User: What surface does this 64-residue minibinder cover on DNA 3'-5' helicase II from Thioalkalivibrio nitratireducens?

Target, possibly a single domain: MKPYGWGTVLSNITHQQFANAGPEDSREILLPDHLAIFKGDFAEELDFAAACLRKWQANGVNLQEVAVLYNRYAQGERLARRLQHDGIPHQWLCDSARKKAYDSEADSVALMTLHSSKGLEFERVIVIGIGELDAGDEGRQQSARLLYVGMTRAKRYLVMTSSGAGGFSRVLGDGQDASAGAEHTQAR

Starting binder: DNSRKIIIQIEVLEEIAKDNPGYRQKLKKLKAKAADDPDDDAFDEIKEALRDILAIVYSGEGDR

Co-folded model of the target and the binder:
Amino acid sequence: MKPYGWGTVLSNITHQQFANAGPEDSREILLPDHLAIFKGDFAEELDFAAACLRKWQANGVNLQEVAVLYNRYAQGERLARRLQHDGIPHQWLCDSARKKAYDSEADSVALMTLHSSKGLEFERVIVIGIGELDAGDEGRQQSARLLYVGMTRAKRYLVMTSSGAGGFSRVLGDGQDASAGAEHTQAR
Amino acid sequence: DNSRKIIIQIEVLEEIAKDNPGYRQKLKKLKAKAADDPDDDAFDEIKEALRDILAIVYSGEGDR
Repeated sequence: MKPYGWGTVLSNITHQQFANAGPEDSREILLPDHLAIFKGDFAEELDFAAACLRKWQANGVNLQEVAVLYNRYAQGERLARRLQHDGIPHQWLCDSARKKAYDSEADSVALMTLHSSKGLEFERVIVIGIGELDAGDEGRQQSARLLYVGMTRAKRYLVMTSSGAGGFSRVLGDGQDASAGAEHTQAR
Repeated sequence: DNSRKIIIQIEVLEEIAKDNPGYRQKLKKLKAKAADDPDDDAFDEIKEALRDILAIVYSGEGDR
């Protein structure tokens, strides 16, 4: 990852979003209409993401409105293989050839890194692998900036998933894994 | 609820601003207010304060 690109992109996107935000944009950034949180192992994160995509398809959502964001190449690879196996239309933007072939008008979900999502917006965003974001001392602050960029790409629906106890899993709280009193709200 | 969403955002921002005690103290106070079931006016104040902190933290300078 390019440290200069990350910092510059984050700063520009964040400033533009808030400096140019009208009342509607500010409300969408701070209080998205829908937030879903899922904790499990990584295979279960992929199950949950695929289920979200299938449910949205069934409800008439055009998948061009959707992005799934990840941080590590291996996560993207497993995600792309899962969607291919399930027959869910997708475009995995992992290299220059695939980016050159990208068709933003296609009814297919875009798969990209948190970094690559800079300057883009989607109605619906799924951020996977939050428990494996780099938590090292020199990397945690930068990883938090990337996570915040991903969270703010979503205009209407944000899904956040994690596995394990590391990374930023603790920020998501206990509402999905523990039975500590989740019942009244959303899924587990 | 709306408080849970704001608290998640604040906790991510605490990591982003970990080297700035002034912003961390402000974020800690905002998190406490958000957790105390604010009314609509208090909630709007929390959102405005959060927006100001976000603009400064992401600029990277804190003096703009």

Expert: Mainly through its first helix, it covers the target helix running through R140, A144 and Y148, with neighboring patches around target L31 and V171. Every structure and binding outcome here is a computer prediction, not a measurement.

User: Binder D1 has no stable contact, while K5 touches target L31, P32 and L35. Does D1S/K5Y retain, exceed or fall short of the starting binding?

Expert: It is predicted to exceed it and becomes the current lead. Y5 adds target L30, M151 and L158, hydrogen-bonding to M151's backbone, while S1 stays unengaged. The ring plausibly suits this nonpolar patch, though neither edit is tested alone.

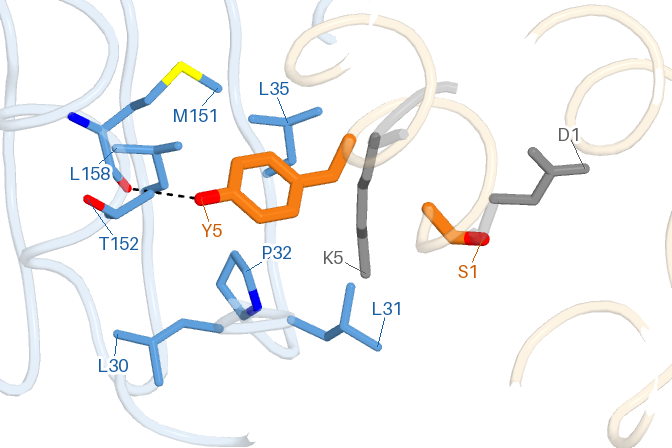
D1S/K5Y, with old side chains gray, new ones orange, and target residues including L31, M151 and L158 blue. In every panel, a dashed line is a polar contact in that particular model; the description keeps to bonds found in a majority of the models.

User: Binder I8 touches target M151 and V171, and binder L54 meets target Y148. What does I8V/L54M do to binding?

Expert: It impairs predicted binding, so the lead stands. Both positions keep their partners and V8 adds target M160, but the binder shifts and its Q9 loses a hydrogen bond to target Y148. Altered packing may seat it less well.

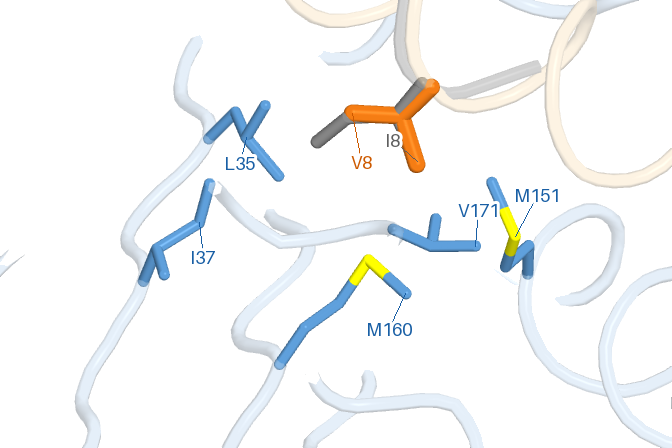
I8V with target M151, M160 and V171.

User: Binder V12 touches target A144, L147 and Y148, binder E15 salt-bridges target R140, and binder L54 meets target Y148. Does V12L/E15I/L54F weaken the interaction?

Expert: No, the modelled interaction tightens, making this the current lead. L12 also reaches target F168 and V171, I15 keeps its packing without the salt bridge, and F54 rests against target Y148. Together they probably bury more nonpolar surface.

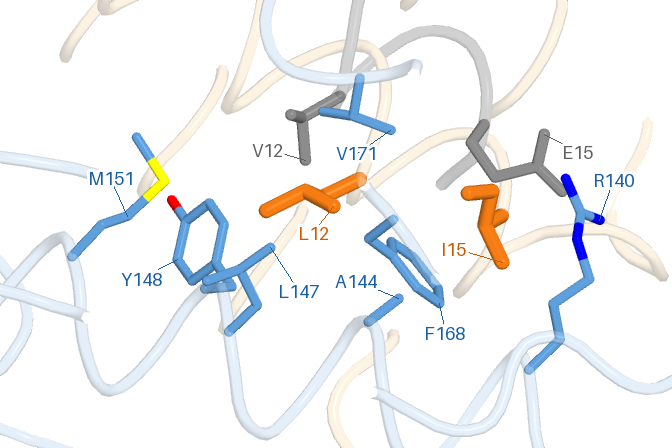
V12L/E15I with target R140, A144, Y148 and F168.

User: Binder I8 and L12 share target V171 within that nonpolar surface. Would you keep I8M/L12H or drop it?

Expert: Drop it; predicted binding suffers badly. No reliable pose emerges, so contacts cannot explain why, though burying a polar histidine could be costly.

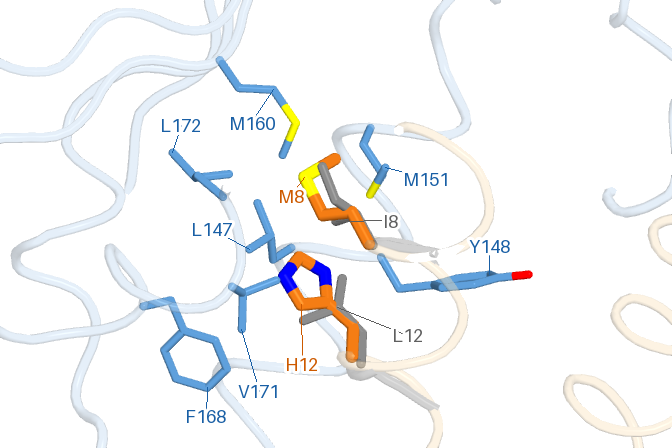
I8M/L12H laid onto the lead's pose, with target L147, M151 and V171.

User: Binder L13 touches target Y148, and binder S59 has no lasting partner. How does L13P/S59K compare with the lead?

Expert: It is predicted to fall far short and is dropped. Its placement is uncertain, but proline lacks the backbone hydrogen that helices rely on and may disrupt the first helix.

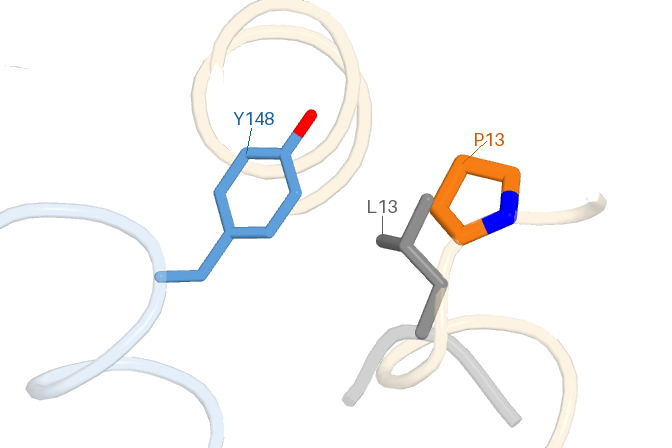
L13P laid onto the lead's pose, with target Y148.

User: Binder Q9 lies against target Y148 and M151. Explain what Q9L does.

Expert: It enhances computed binding and is carried forward. The pose adjusts, and leucine keeps both partners while adding target I29 and T152. This single edit suggests the site prefers a compact hydrocarbon to a polar amide.

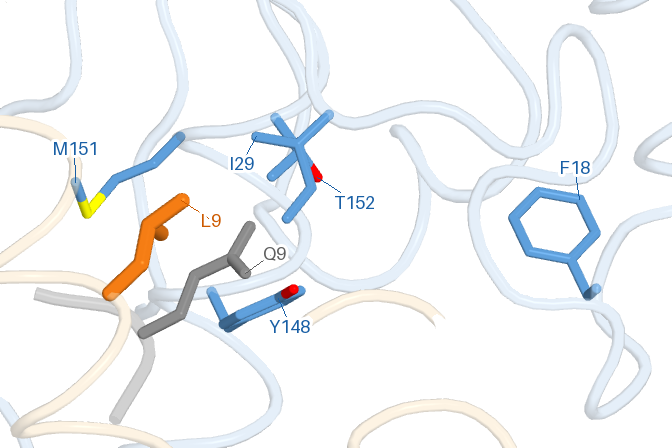
Q9L with target I29, Y148, M151 and T152.

User: Binder K18 touches target Q141, and binder K47 grazes target I29. Does K18E/K47A weaken the interaction?

Expert: No, it is predicted to tighten, giving a new lead. E18 salt-bridges target R140, A47 settles against target I29, and binder D19 gains a hydrogen bond to target Q141. Charge pairing may help, though the edits' contributions are not separated.

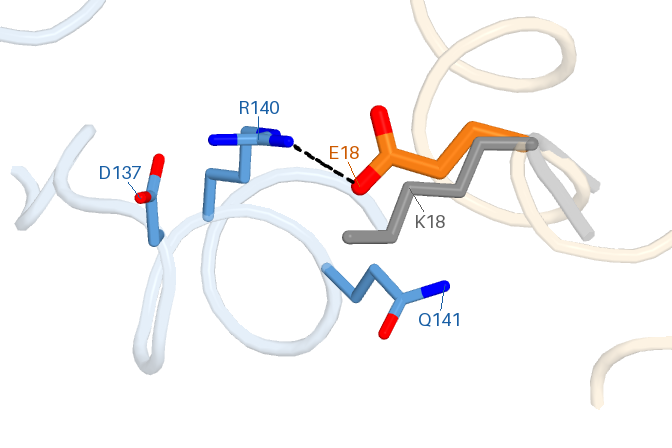
K18E with target D137, R140 and Q141.

User: Binder L9 sits against target Y148, M151 and T152. Keep L9Y or drop it?

Expert: Drop it; expected binding falls sharply. Tyrosine touches target I29 and Y148 but loses M151 and T152, and the binder shifts. The ring seems too bulky for leucine's place.

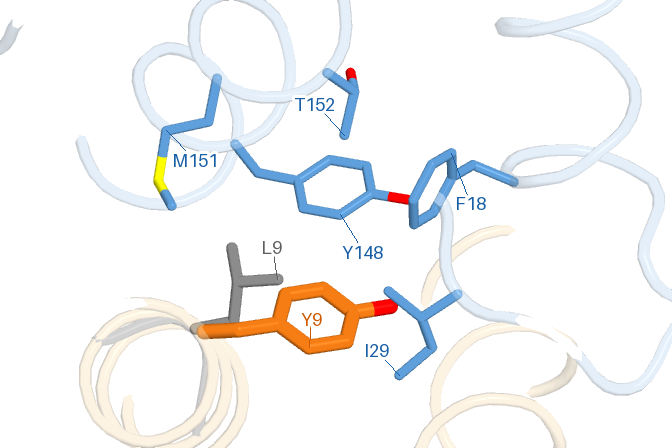
L9Y with target I29, Y148, M151 and T152.

User: Binder I16 touches target A144 and R145, and its backbone hydrogen-bonds to target Q141. Does I16V retain, exceed or fall short of the lead's binding?

Expert: It roughly retains predicted binding, and the lead stays. Valine makes the same contacts, so the extra carbon appears dispensable.

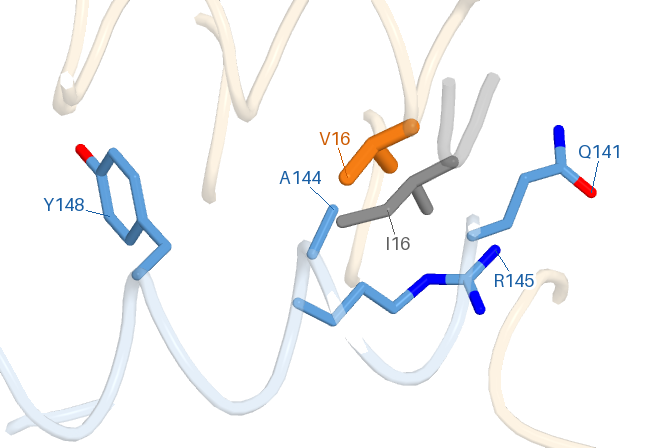
I16V with target Q141, A144 and R145.

User: Binder E11 brushes target V171, binder L12 lies among target L147, Y148 and F168, and binder D52 is unengaged. What does E11H/L12P/D52A do?

Expert: It severely impairs modelled binding and is discarded. There is no dependable pose to inspect, but proline could both distort the helix and remove leucine's packing.

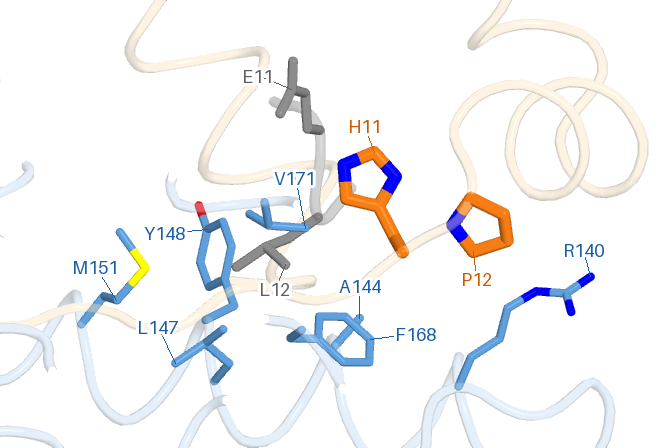
E11H/L12P laid onto the lead's pose, with target L147, Y148 and V171.

User: Binder D39 sits in a loop without a regular target partner. Does D39S weaken the interaction?

Expert: No, the predicted interaction is essentially unaffected, and the lead stays. Serine is equally unengaged, which probably explains the tolerance.

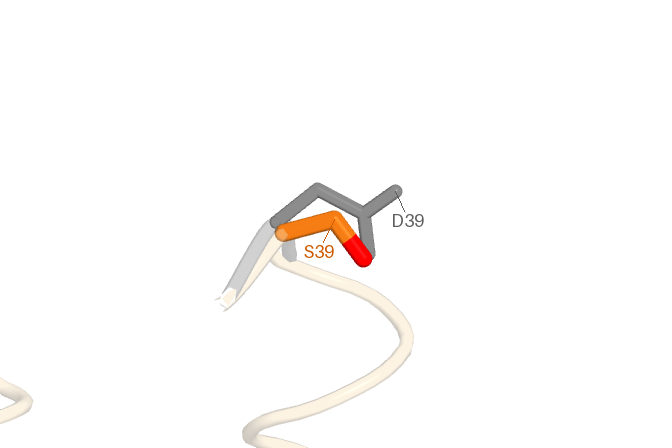
D39S, with the old binder laid onto the new pose and no target residue close enough to draw.

User: Binder I8 touches target M151, V171 and L172, while binder E11 and L50 skim target V171 and Y148, respectively. Would you keep I8K/E11D/L50R?

Expert: Drop it; computed binding suffers greatly. K8 lies toward target I37, M160 and L172, D11 disengages, and R50 makes only glancing contacts. Binder R4 loses its hydrogen bond to target L172. New charges beside nonpolar surface may be displacing the binder.

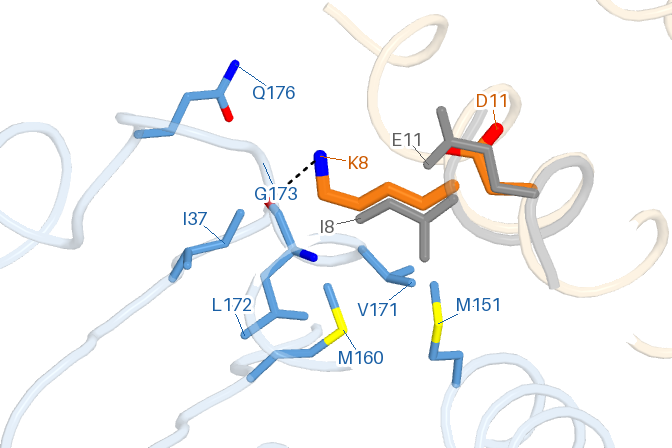
I8K/E11D with target I37, M160, V171 and L172.

User: Binder E18 pairs with target R140, and binder Y58 touches target K118 and R145. With I8 on its nonpolar patch also changing, how does I8K/E18S/Y58V compare?

Expert: It falls far short in the prediction and is dropped. K8 makes only faint contacts, S18 hydrogen-bonds to target Q141 without the salt bridge, and V58 loses target K118. Lysine at position 8 is again suspect, but any of these could contribute.

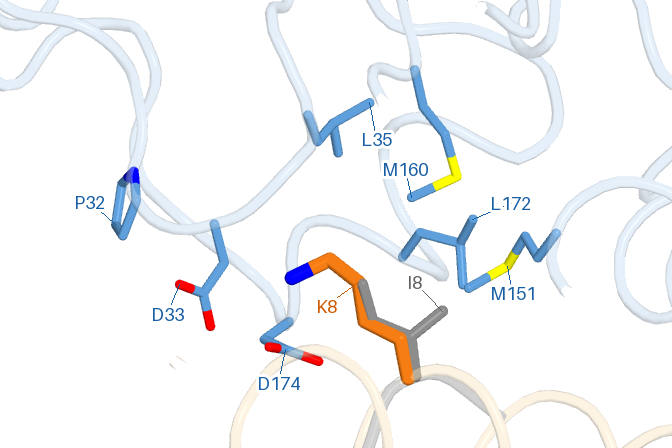
I8K, with the old binder laid onto the new pose, beside target M151, M160 and L172.

User: Binder E61, in the third helix, salt-bridges target R145. Explain what E61D does.

Expert: It leaves predicted binding about unchanged, so the lead stands. Aspartate keeps the bridge, suggesting that either acid can reach.

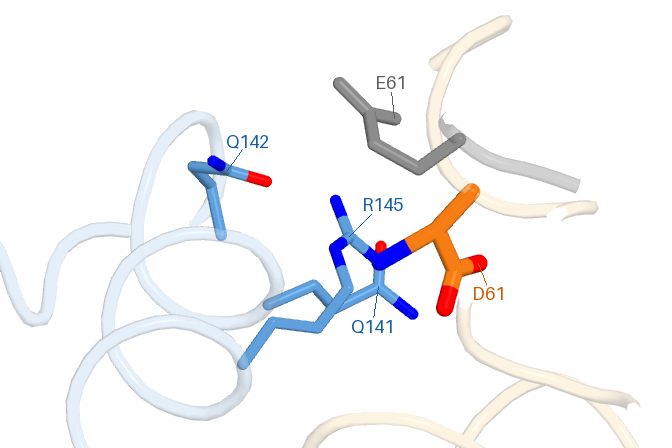
E61D with target Q141, Q142 and R145.

User: Binder L12 spans target A144, L147, Y148, F168 and V171; binder D52 is free; binder Y58 meets target K118 and R145. Does L12E/D52N/Y58L weaken the interaction?

Expert: Yes, greatly in the model, so it is dropped. E12 keeps only target L147 and Y148, N52 remains free, and L58 loses both partners. Charge in a nonpolar site and the lost ring are both plausible causes.

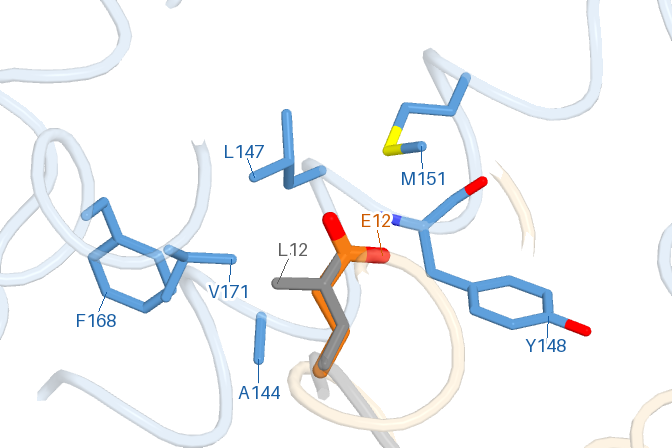
L12E with target L147, Y148, F168 and V171.

User: Binder I16 and E61 both touch target R145. Keep I16V/E61D or drop it?

Expert: Either way; expected binding hardly shifts, and the lead stays. V16 keeps its contacts and D61 its salt bridge, consistent with each edit alone.

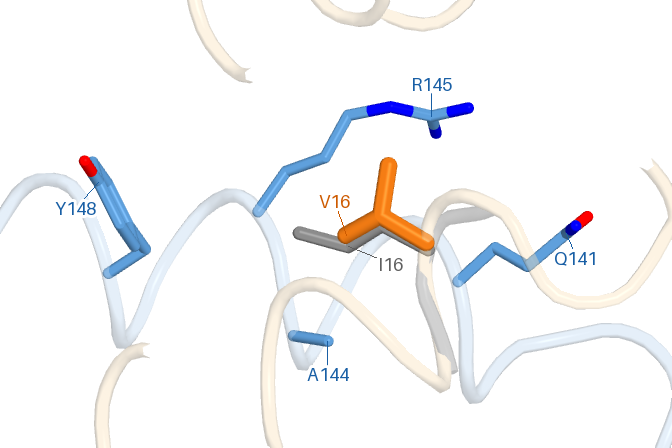
I16V with target Q141, A144 and R145.

User: Binder L9 touches target Y148, M151 and T152, and binder L50 grazes that tyrosine. Where does L9M/L50E stand against the lead?

Expert: Its predicted binding falls far short, so it is dropped. M9 loses target T152, E50 hydrogen-bonds to target Y148, and the pose moves. Methionine may fit less snugly, or partly burying glutamate may cost more than its bond returns.

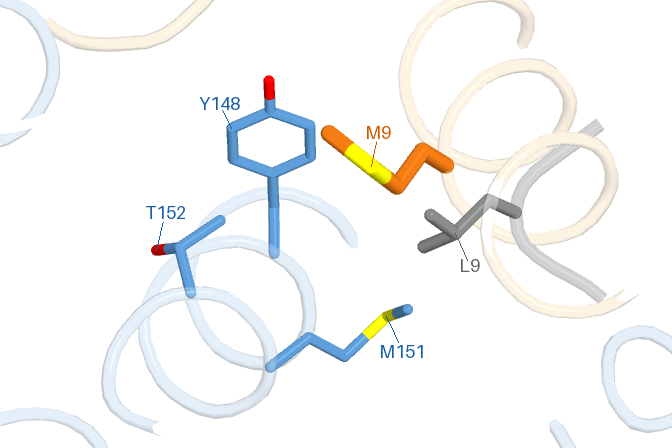
L9M with target Y148, M151 and T152.

User: Binder I16 touches target A144 and R145, binder R51 runs along target S26 to I29, and binder I56 is unengaged. What does I16V/R51E/I56E do?

Expert: It leaves computed binding about the same, and the lead stands. V16 keeps its contacts and E56 stays free, while E51 retains only target I29. Arginine's other contacts may therefore add little.

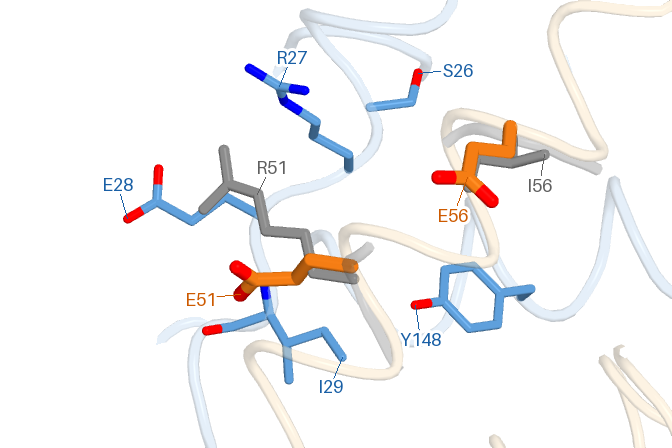
R51E/I56E with target S26, R27, E28 and I29.

User: Which candidate comes out best overall?

Expert: The current lead, D1S/K5Y/Q9L/V12L/E15I/K18E/K47A/L54F. It is predicted to bind far better than the start, with a confidently modelled interface.

Its sequence: SNSRYIIILIELLEIIAEDNPGYRQKLKKLKAKAADDPDDDAFDEIAEALRDIFAIVYSGEGDR

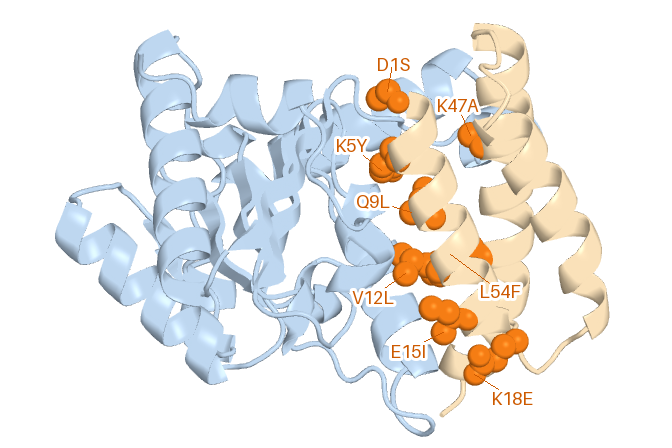
The final complex, with the target pale blue, the binder pale orange, and side chains that differ from the start as orange spheres.

User: What does this target want from a binder?

Expert: The predictions favor a nonpolar first-helix face against target Y148, M151, F168 and V171. On the binder, that means an aromatic ring at 5, isoleucine at 8 and 15, and leucine at 9 and 12. Only the gain from L9 is isolated; the rest are inferred from combined edits.

Around that core, the favored design sets F54 against target Y148, a small A47 against target I29, Y58 against target K118, and acids at 18 and 61 opposite target R140 and R145. Binder positions 16 and 61 tolerate slightly shorter side chains, and 39, 51 and 56 accept the changes tried.

The predictions argue against tyrosine at 9 and, less directly, against proline within the first helix, charged or polar side chains at 8 and 12, and either charge at 50.